# Design review: a nanobody against the exodeoxyribonuclease 7 small subunit

The starting design is a 116-residue nanobody that sits against a helical face of the exodeoxyribonuclease 7 small subunit from Cyanophyceae. Every structure and outcome here is a computed prediction, plausible but untested by experiment.

Target sequence: MSLNKSKNKSESILKDPDWTYEDTVAKAEKIINSIESGKLSLSEVFEQFQLASSYLRECERFLEQKRQEMNLSIEYLEPQLEE

Starting design: EVQLVESGGGQVETGGSLRLSCQASGSISSLDFMAWFRQRPGKEREFVATIFTVFGIKTYGSSVKGRFTISRDNAKSTVYLQMNSLKPEDTAVYYCYAWRDDTESWGQGTQVTVSS

Predicted structure:
Amino acid sequence: MSLNKSKNKSESILKDPDWTYEDTVAKAEKIINSIESGKLSLSEVFEQFQLASSYLRECERFLEQKRQEMNLSIEYLEPQLEE
Amino acid sequence: EVQLVESGGGQVETGGSLRLSCQASGSISSLDFMAWFRQRPGKEREFVATIFTVFGIKTYGSSVKGRFTISRDNAKSTVYLQMNSLKPEDTAVYYCYAWRDDTESWGQGTQVTVSS
């Protein structure tokens, strides 16, 4: 069965079962290398900064979710950690 | 839209150093990235350095990499550009830039002049 719906960009990417952190980091790294090459026009530089920022925010959301999951597990297993 | 005010420009001899500051009117931790651009005499505005809010990743134009350092202080809502080993070719108006959710902000610019 084929679905013809459009997806919201950032939320759909995080819920995409094929999405991976590693692929997204690689995309951001490619963009950063392209910007530093010095071959882009000013308008291309802006577009690439915006795209890199979007990928980095996807990565941040993933890590924050995993950090929250890990903190809950740690609190359960080691409730007497002294700080 | 955030308001940006640059400071720290001036005149310096070749080989010298300057530190530019860009103070934002609001929290910089909510921005997507901040950057420095410059416009050399008779040239189009060009990218100098960027700091992304996420992970604090920094990027530099090839002509300044190794000599310039971008940094930020979230508590002061300020981004810095440390410029070392300055050359006459670095003479330009330097602009602070901020981006958030399809909204861009530019500072008014600060002049840097590097004499021979």

Numbering runs sequentially along each chain rather than by an antibody scheme. The binder's Phe33, Phe37, Phe47, Tyr97 and Trp106 cover a hydrophobic patch around target Phe46 and Phe49. In the CDR2 loop, Phe52, Val54, Phe55 and Ile57 gather around target Leu56. Salt bridges join binder Asp32 to target Arg57 and binder Lys65 to target Glu36. This design is the first lead.

## 1. F33H, V54F

Binder Phe33 rests on target Phe49 and Gln50, and Val54 on target Leu56, Arg57 and Glu60. With F33H and V54F, the binder is expected to bind about as tightly, so neither swap is kept. His33 retains target Phe49 and trades Gln50 for a hydrogen bond to Ser53, perhaps an even exchange. Phe54 reaches the same partners as valine.

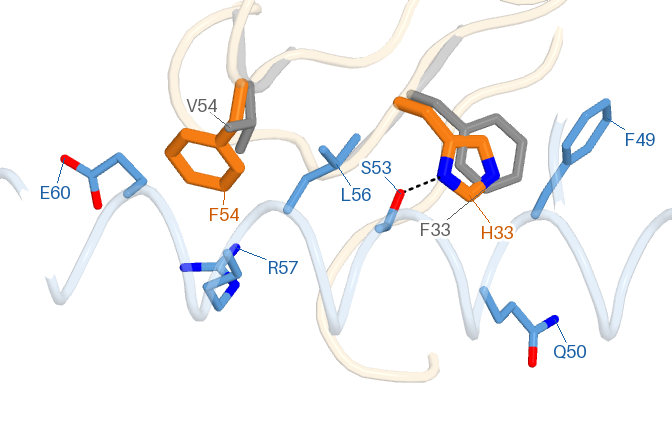
V54F and F33H near target Phe49, Ser53 and Leu56, with old side chains gray, new ones orange and target residues blue. In every panel, a dashed line is a polar contact in that particular model; some don't hold up in repeat predictions, and the text doesn't count them.

## 2. F52D

Binder Phe52 spans target Phe49, Ala52, Ser53 and Leu56. Applied to the current lead, F52D is predicted to disfavor binding strongly. The mutant has no reliable placement, probably because a short, charged side chain cannot replace a ring on this largely nonpolar surface.

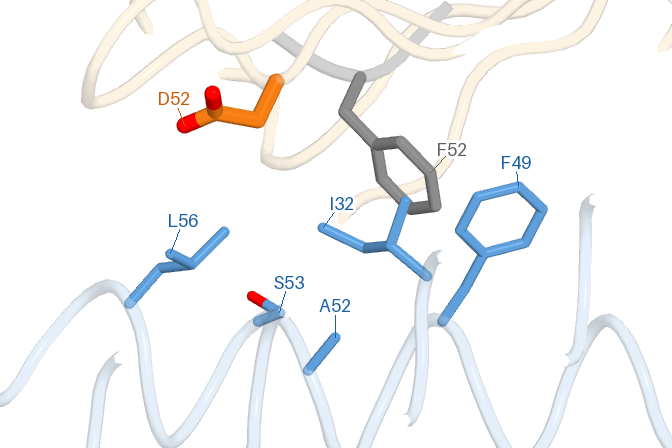
F52D beside target Phe49, Ala52, Ser53 and Leu56.

## 3. S30G

Binder Ser30, in CDR1, only grazes target Arg57. The model gives S30G essentially unaltered binding, and the current lead stays. Glycine makes the same glancing contact, suggesting that the serine side chain contributes little.

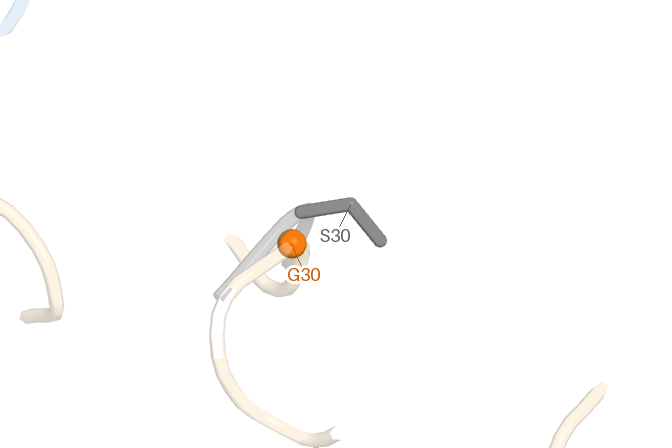
S30G, with no target residue near enough to draw.

## 4. F33L, Y97R, W99Y

Binder Phe33 touches target Phe49 and Gln50, while in CDR3, Tyr97 meets target Phe46 and Trp99 meets target Gln50. Predicted affinity is roughly retained after these swaps, which are not carried forward. Leu33 and Arg97 keep the phenylalanine contacts, but Tyr99 only skims the target. Binder Ala35 and Phe37 pick up target Phe49 as binder Phe52 leaves it, so repacking may offset the losses.

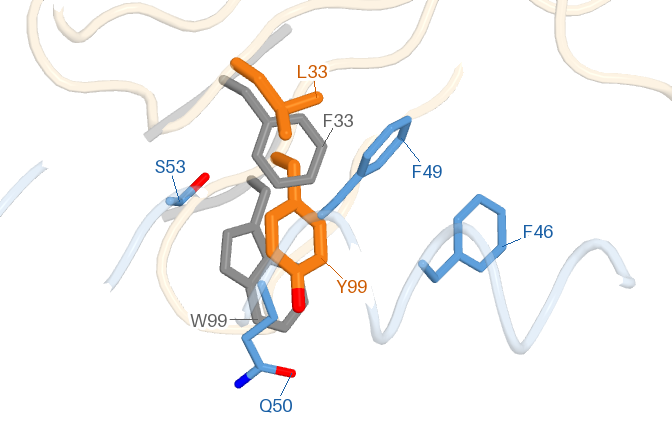
F33L and W99Y with target Phe46, Phe49, Gln50 and Ser53.

## 5. S30I, D32F

Binder Ser30 brushes target Arg57, and binder Asp32 forms a salt bridge with it. The modelled effect of S30I with D32F is a looser hold. Ile30 has no lasting contact, and Phe32 lies against target Ser53 and Arg57. The lost charge pair is the likely cost, though neither swap is tested alone.

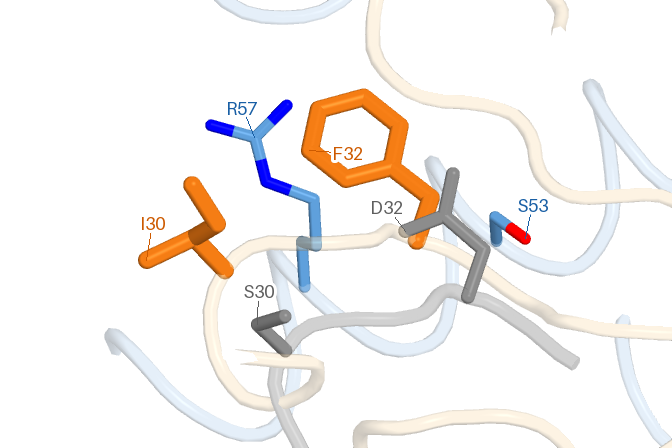
D32F and S30I near target Ser53 and Arg57.

## 6. T53I, Y97W

Binder Thr53, in CDR2, scarcely reaches target Arg57, while Tyr97 rests on target Phe46. Together, T53I and Y97W are predicted to be unfavorable for binding. Ile53 finds no steady partner, and Trp97 extends to target Phe49. Binder Phe33 changes partners and Phe52 loses target Phe49 and Ser53, so the larger ring may disturb the existing packing.

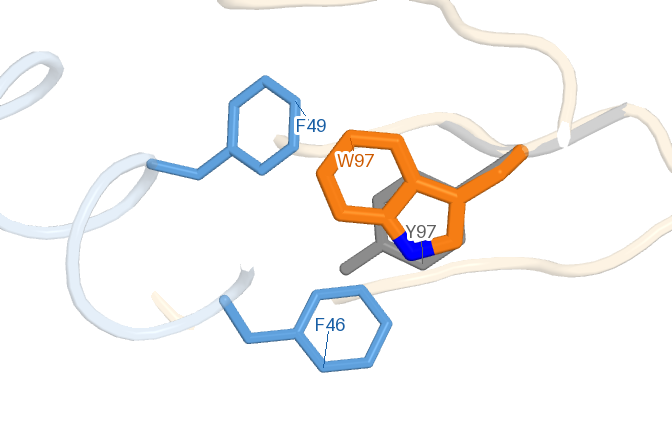
Y97W against target Phe46 and Phe49, with the old binder overlaid on the new pose.

## 7. T50V

Binder Thr50, in CDR2, sits against target Phe49. With T50V, the binder is expected to bind more tightly, and this mutant becomes the current lead. Valine keeps the contact while replacing a hydroxyl with a methyl, which probably suits the aromatic ring better. Binder Phe37 also reaches that ring, and binder Thr59 takes over from the Tyr60 backbone in hydrogen bonding to target Glu36.

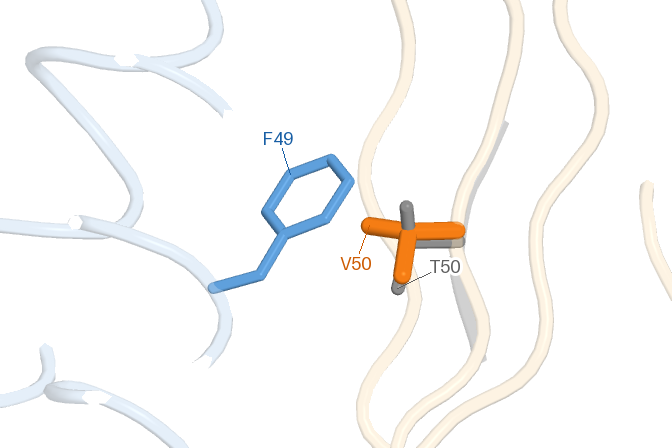
T50V beside target Phe49.

## 8. D32K, F52Y, T59H

Binder Asp32 pairs with target Arg57, Phe52 lies between target Phe49 and Leu56, and Thr59 meets target Ile32 and Glu36. Applied to the current lead, these swaps heavily disfavor predicted binding. No dependable pose emerges. Lysine may repel the arginine, and the tyrosine hydroxyl may fit poorly, but the effects cannot be separated.

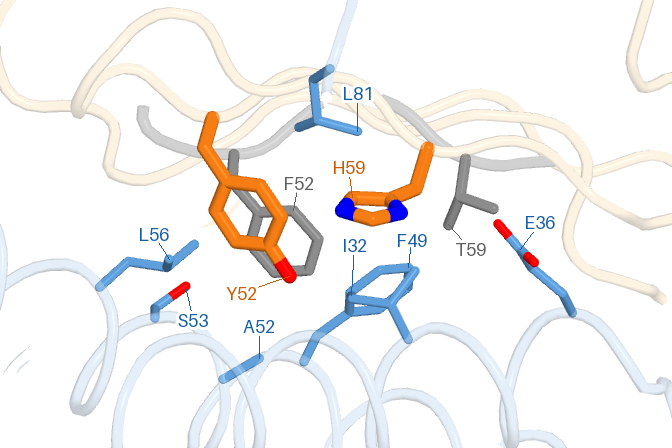
F52Y and T59H among target Ile32, Glu36, Phe49 and Leu56.

## 9. F33S, F52L, V54L

Binder Phe33 and Phe52 share target Phe49, while Val54 touches target Leu56, Arg57 and Glu60. The model reports severely impaired binding for this mutant and cannot place it with confidence. Removing two rings from the middle of the interface plausibly takes away too much packing.

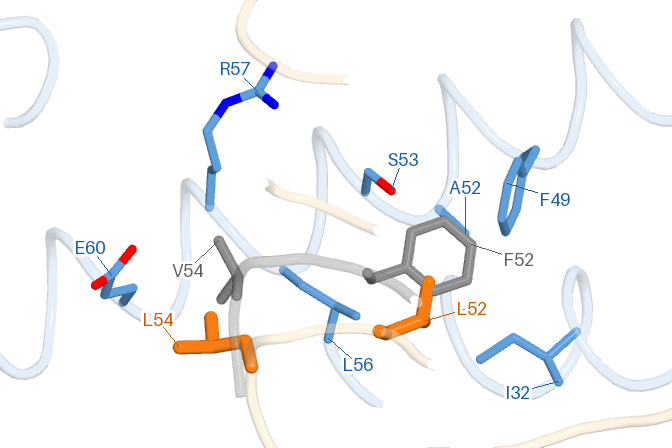
F52L and V54L near target Phe49, Leu56, Arg57 and Glu60.

## 10. F33K, V50T, Y97N

Binder Phe33 and Val50 contact target Phe49, and Tyr97 contacts target Phe46. With these swaps, predicted affinity falls far below the current lead's. The pose is uncertain. Every replacement is more polar, which likely leaves the target's aromatic patch poorly matched.

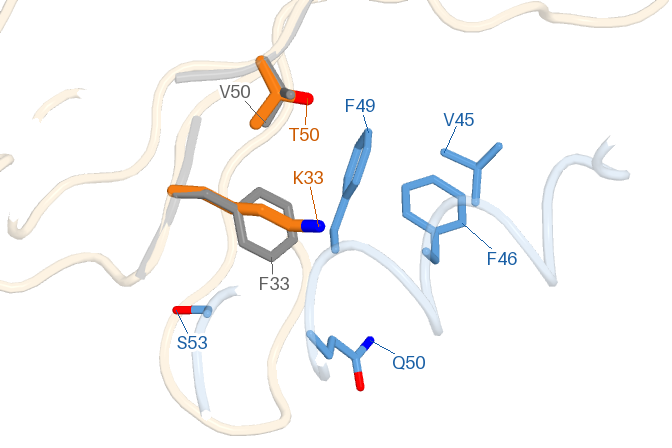
F33K and V50T near target Phe46, Phe49 and Gln50, with the mutant laid onto the earlier pose.

## 11. F55T, T59I

Binder Phe55 covers target Leu56, Cys59, Glu60 and Leu63, while Thr59 touches target Ile32 and hydrogen bonds to Glu36. The computed effect of F55T with T59I is a much looser hold. Ile59 lies on target Ile32 and Ile35. Thr55 keeps only target Leu56, and binder Val54 loses target Leu56 and Arg57, suggesting that this part of CDR2 loses its grip.

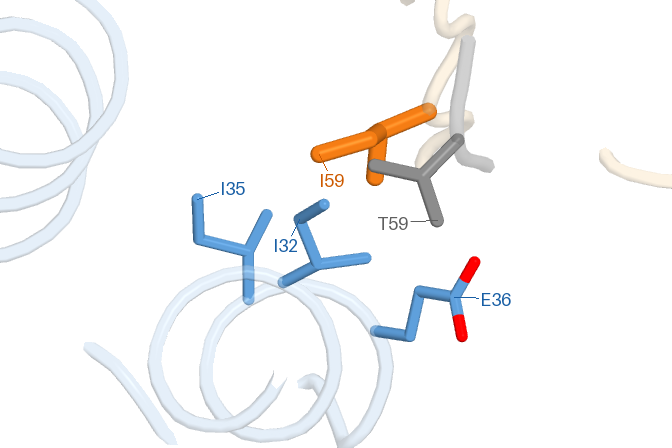
T59I with target Ile32, Ile35 and Glu36.

## 12. V54A, T59I

Binder Val54 contacts target Leu56, Arg57 and Glu60, and Thr59 contacts target Ile32 and Glu36. V54A with T59I is predicted to be favorable for binding, and both enter the current lead. Ala54 keeps target Leu56 and Arg57. Ile59 gives up the hydrogen bond but adds target Ile35, a reasonable hydrophobic match. Either swap could supply the gain, but the result points to F55T as the likelier liability in mutant 11.

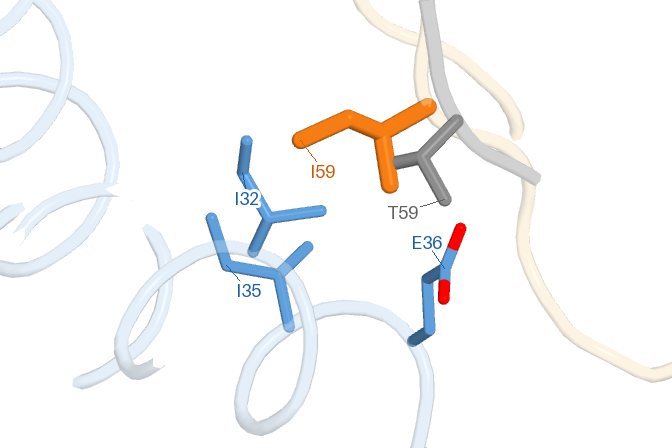
T59I beside target Ile32, Ile35 and Glu36.

## 13. F33P

Binder Phe33 still lies on target Phe49 and Gln50. With F33P, the binder is expected to bind less tightly. Pro33 keeps only the phenylalanine contact. Histidine and leucine also gave up target Gln50 in roughly neutral mutants, so proline's small size or constrained backbone may matter more than that loss.

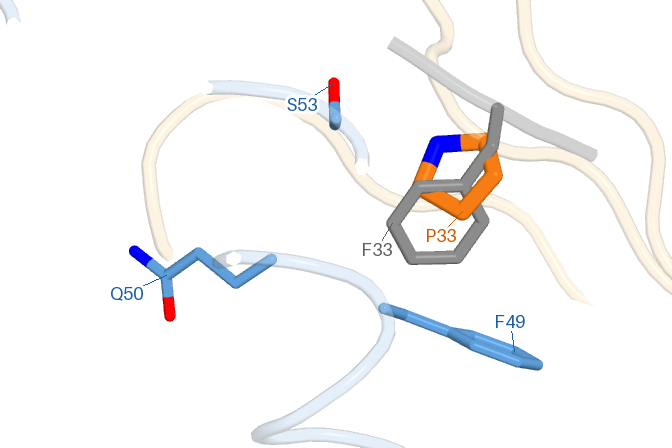
F33P near target Phe49, Gln50 and Ser53.

## 14. F55L, I57Q, D101T

Binder Phe55 covers target Leu56, Cys59, Glu60 and Leu63, Ile57 touches target Leu56, and Asp101 in CDR3 has no steady partner. Applied together, the swaps are predicted to favor binding, and all three join the current lead. Leu55 contacts only target Glu60, but adds a backbone hydrogen bond to it, and binder Ala54 now reaches it too. Gln57 touches target Ile32 as well as Leu56. A better seated loop may outweigh the lost ring, though no single swap can be credited.

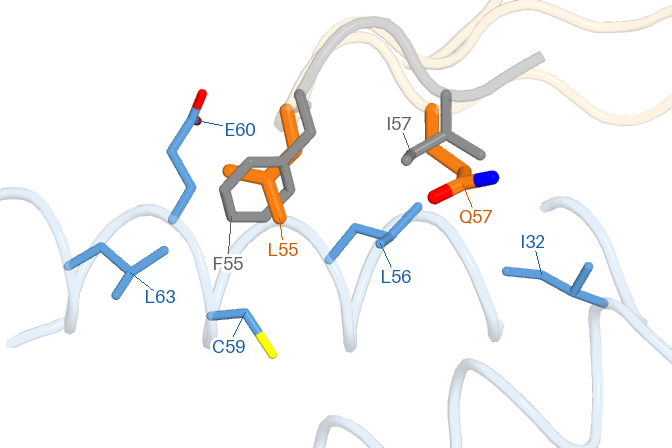
F55L and I57Q with target Ile32, Leu56, Cys59, Glu60 and Leu63.

## 15. F33V, A54Y, I59L

Binder Phe33 meets target Phe49 and Gln50; Ala54 meets target Leu56, Arg57 and Glu60; and Ile59 meets target Ile32, Ile35 and Glu36. The model shows impaired binding for this combination. Leu59 keeps its partners, but Val33 loses target Gln50 and Tyr54 loses target Glu60. Binder Asp32's salt bridge also breaks, possibly because the bulky tyrosine disturbs target Arg57.

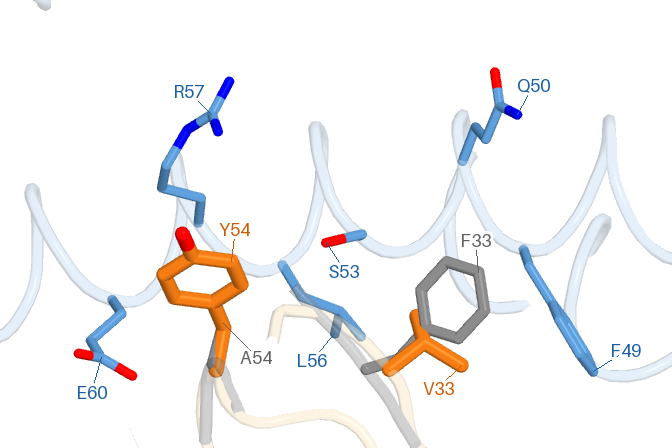
A54Y and F33V near target Phe49, Gln50, Leu56, Arg57 and Glu60.

## 16. A54V

Binder Ala54 touches target Leu56, Arg57 and Glu60, and A54V restores the starting residue. Predicted affinity is greatly diminished versus the current lead. Valine keeps the same partners, but binder Leu55 loses both its packing and its backbone hydrogen bond with target Glu60. The branched side chain, accommodated in the starting loop, seems incompatible with the revised one.

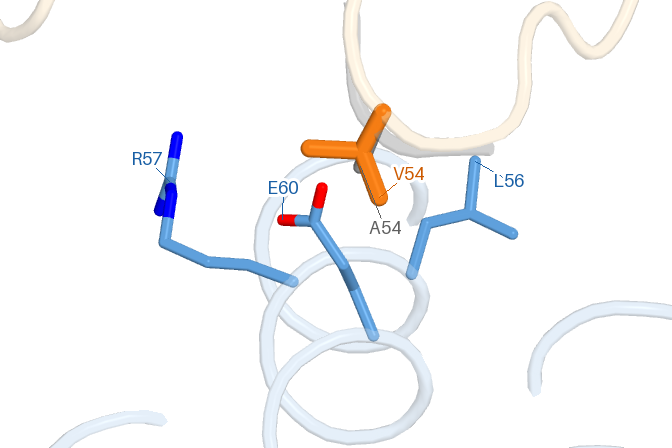
A54V against target Leu56, Arg57 and Glu60.

## 17. F33R, A35E, I59Y

Binder Phe33 rests on target Phe49, which binder Ala35 just brushes, and Ile59 lies on target Ile32, Ile35 and Glu36. The predicted effect of these swaps is a far looser hold. No trustworthy pose remains. Placing charges beside the aromatic patch is a likely cause, although tyrosine's bulk could contribute.

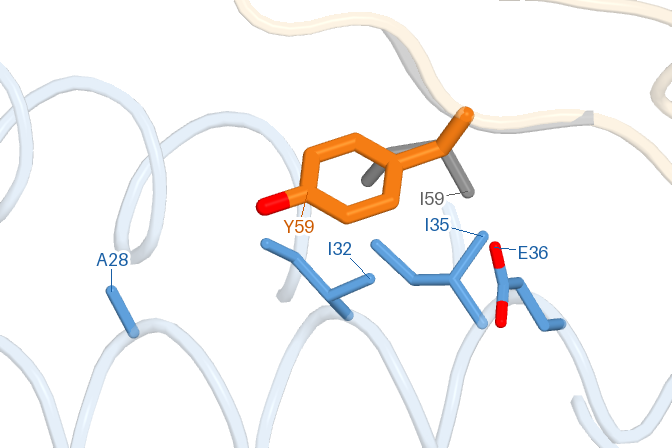
I59Y near target Ala28, Ile32, Ile35 and Glu36, with the mutant laid onto the earlier pose.

## 18. F52Q

Binder Phe52 contacts target Phe49, Ala52, Ser53 and Leu56. F52Q is predicted to be highly unfavorable for binding. Like aspartate, neutral glutamine leaves no reliable placement, suggesting that losing the hydrophobic ring is costly even without an added charge.

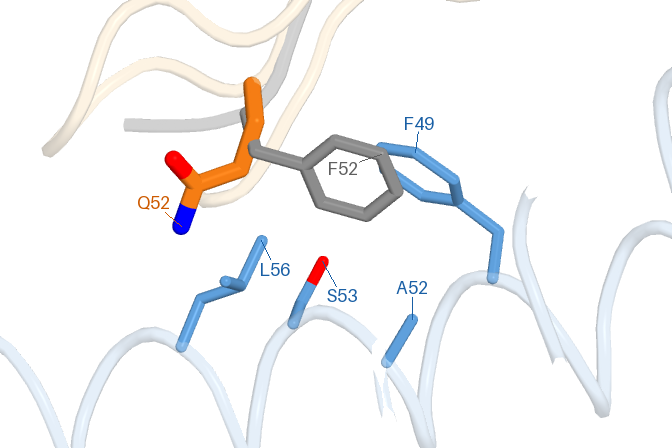
F52Q beside target Phe49, Ala52, Ser53 and Leu56.

## 19. V50A

Binder Val50 lies against target Phe49. With V50A, the binder is expected to bind less tightly, so valine stays. Ala50 still touches the ring but probably fills the space less well. Binder Phe33 loses target Gln50, and new backbone hydrogen bonds from binder Tyr60 and Ser62 to target Glu36 apparently do not compensate.

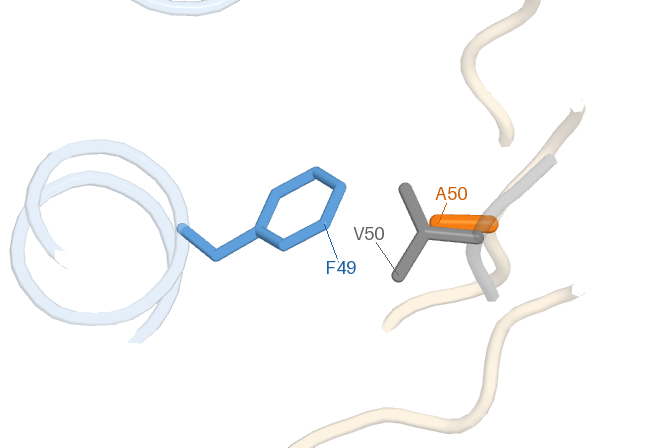
V50A beside target Phe49.

## The resulting design

Mutant 14 is the best overall, carrying T50V, V54A, F55L, I57Q, T59I and D101T. Its predicted binding is far better than the starting design's, and its interface is modelled with confidence.

Final design: EVQLVESGGGQVETGGSLRLSCQASGSISSLDFMAWFRQRPGKEREFVAVIFTALGQKIYGSSVKGRFTISRDNAKSTVYLQMNSLKPEDTAVYYCYAWRTDTESWGQGTQVTVSS

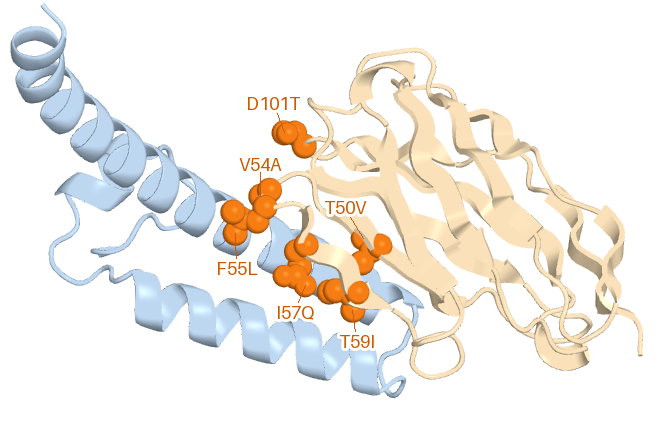
The final complex, with the target pale blue, the binder pale orange and side chains that differ from the start as orange spheres.

## What this target wants

The predictions favor hydrophobic cover over target Phe46, Phe49 and Leu56. Binder Phe52 has the strongest case for preservation, since every mutant replacing it loses a reliable pose. At binder position 50, valine is preferred to polar threonine or smaller alanine. Position 33 suits phenylalanine, with histidine and leucine tolerated in combinations. Framework Phe37, Phe47 and Trp106 complete the cover but are never varied.

Around this core, the predictions favor keeping binder Asp32 opposite target Arg57, while binder Lys65 remains paired with target Glu36. In CDR2 they favor Ala54, Leu55, Gln57 and Ile59 as a set. The small alanine appears to let Leu55 hydrogen bond through its backbone to target Glu60, and Ile59 offers nonpolar contact to target Ile32 and Ile35.

They argue against polar replacements for binder Phe52, several polar or charged swaps at once over the aromatic patch, proline at position 33, valine at 54 in the revised loop and, less certainly, threonine at 55.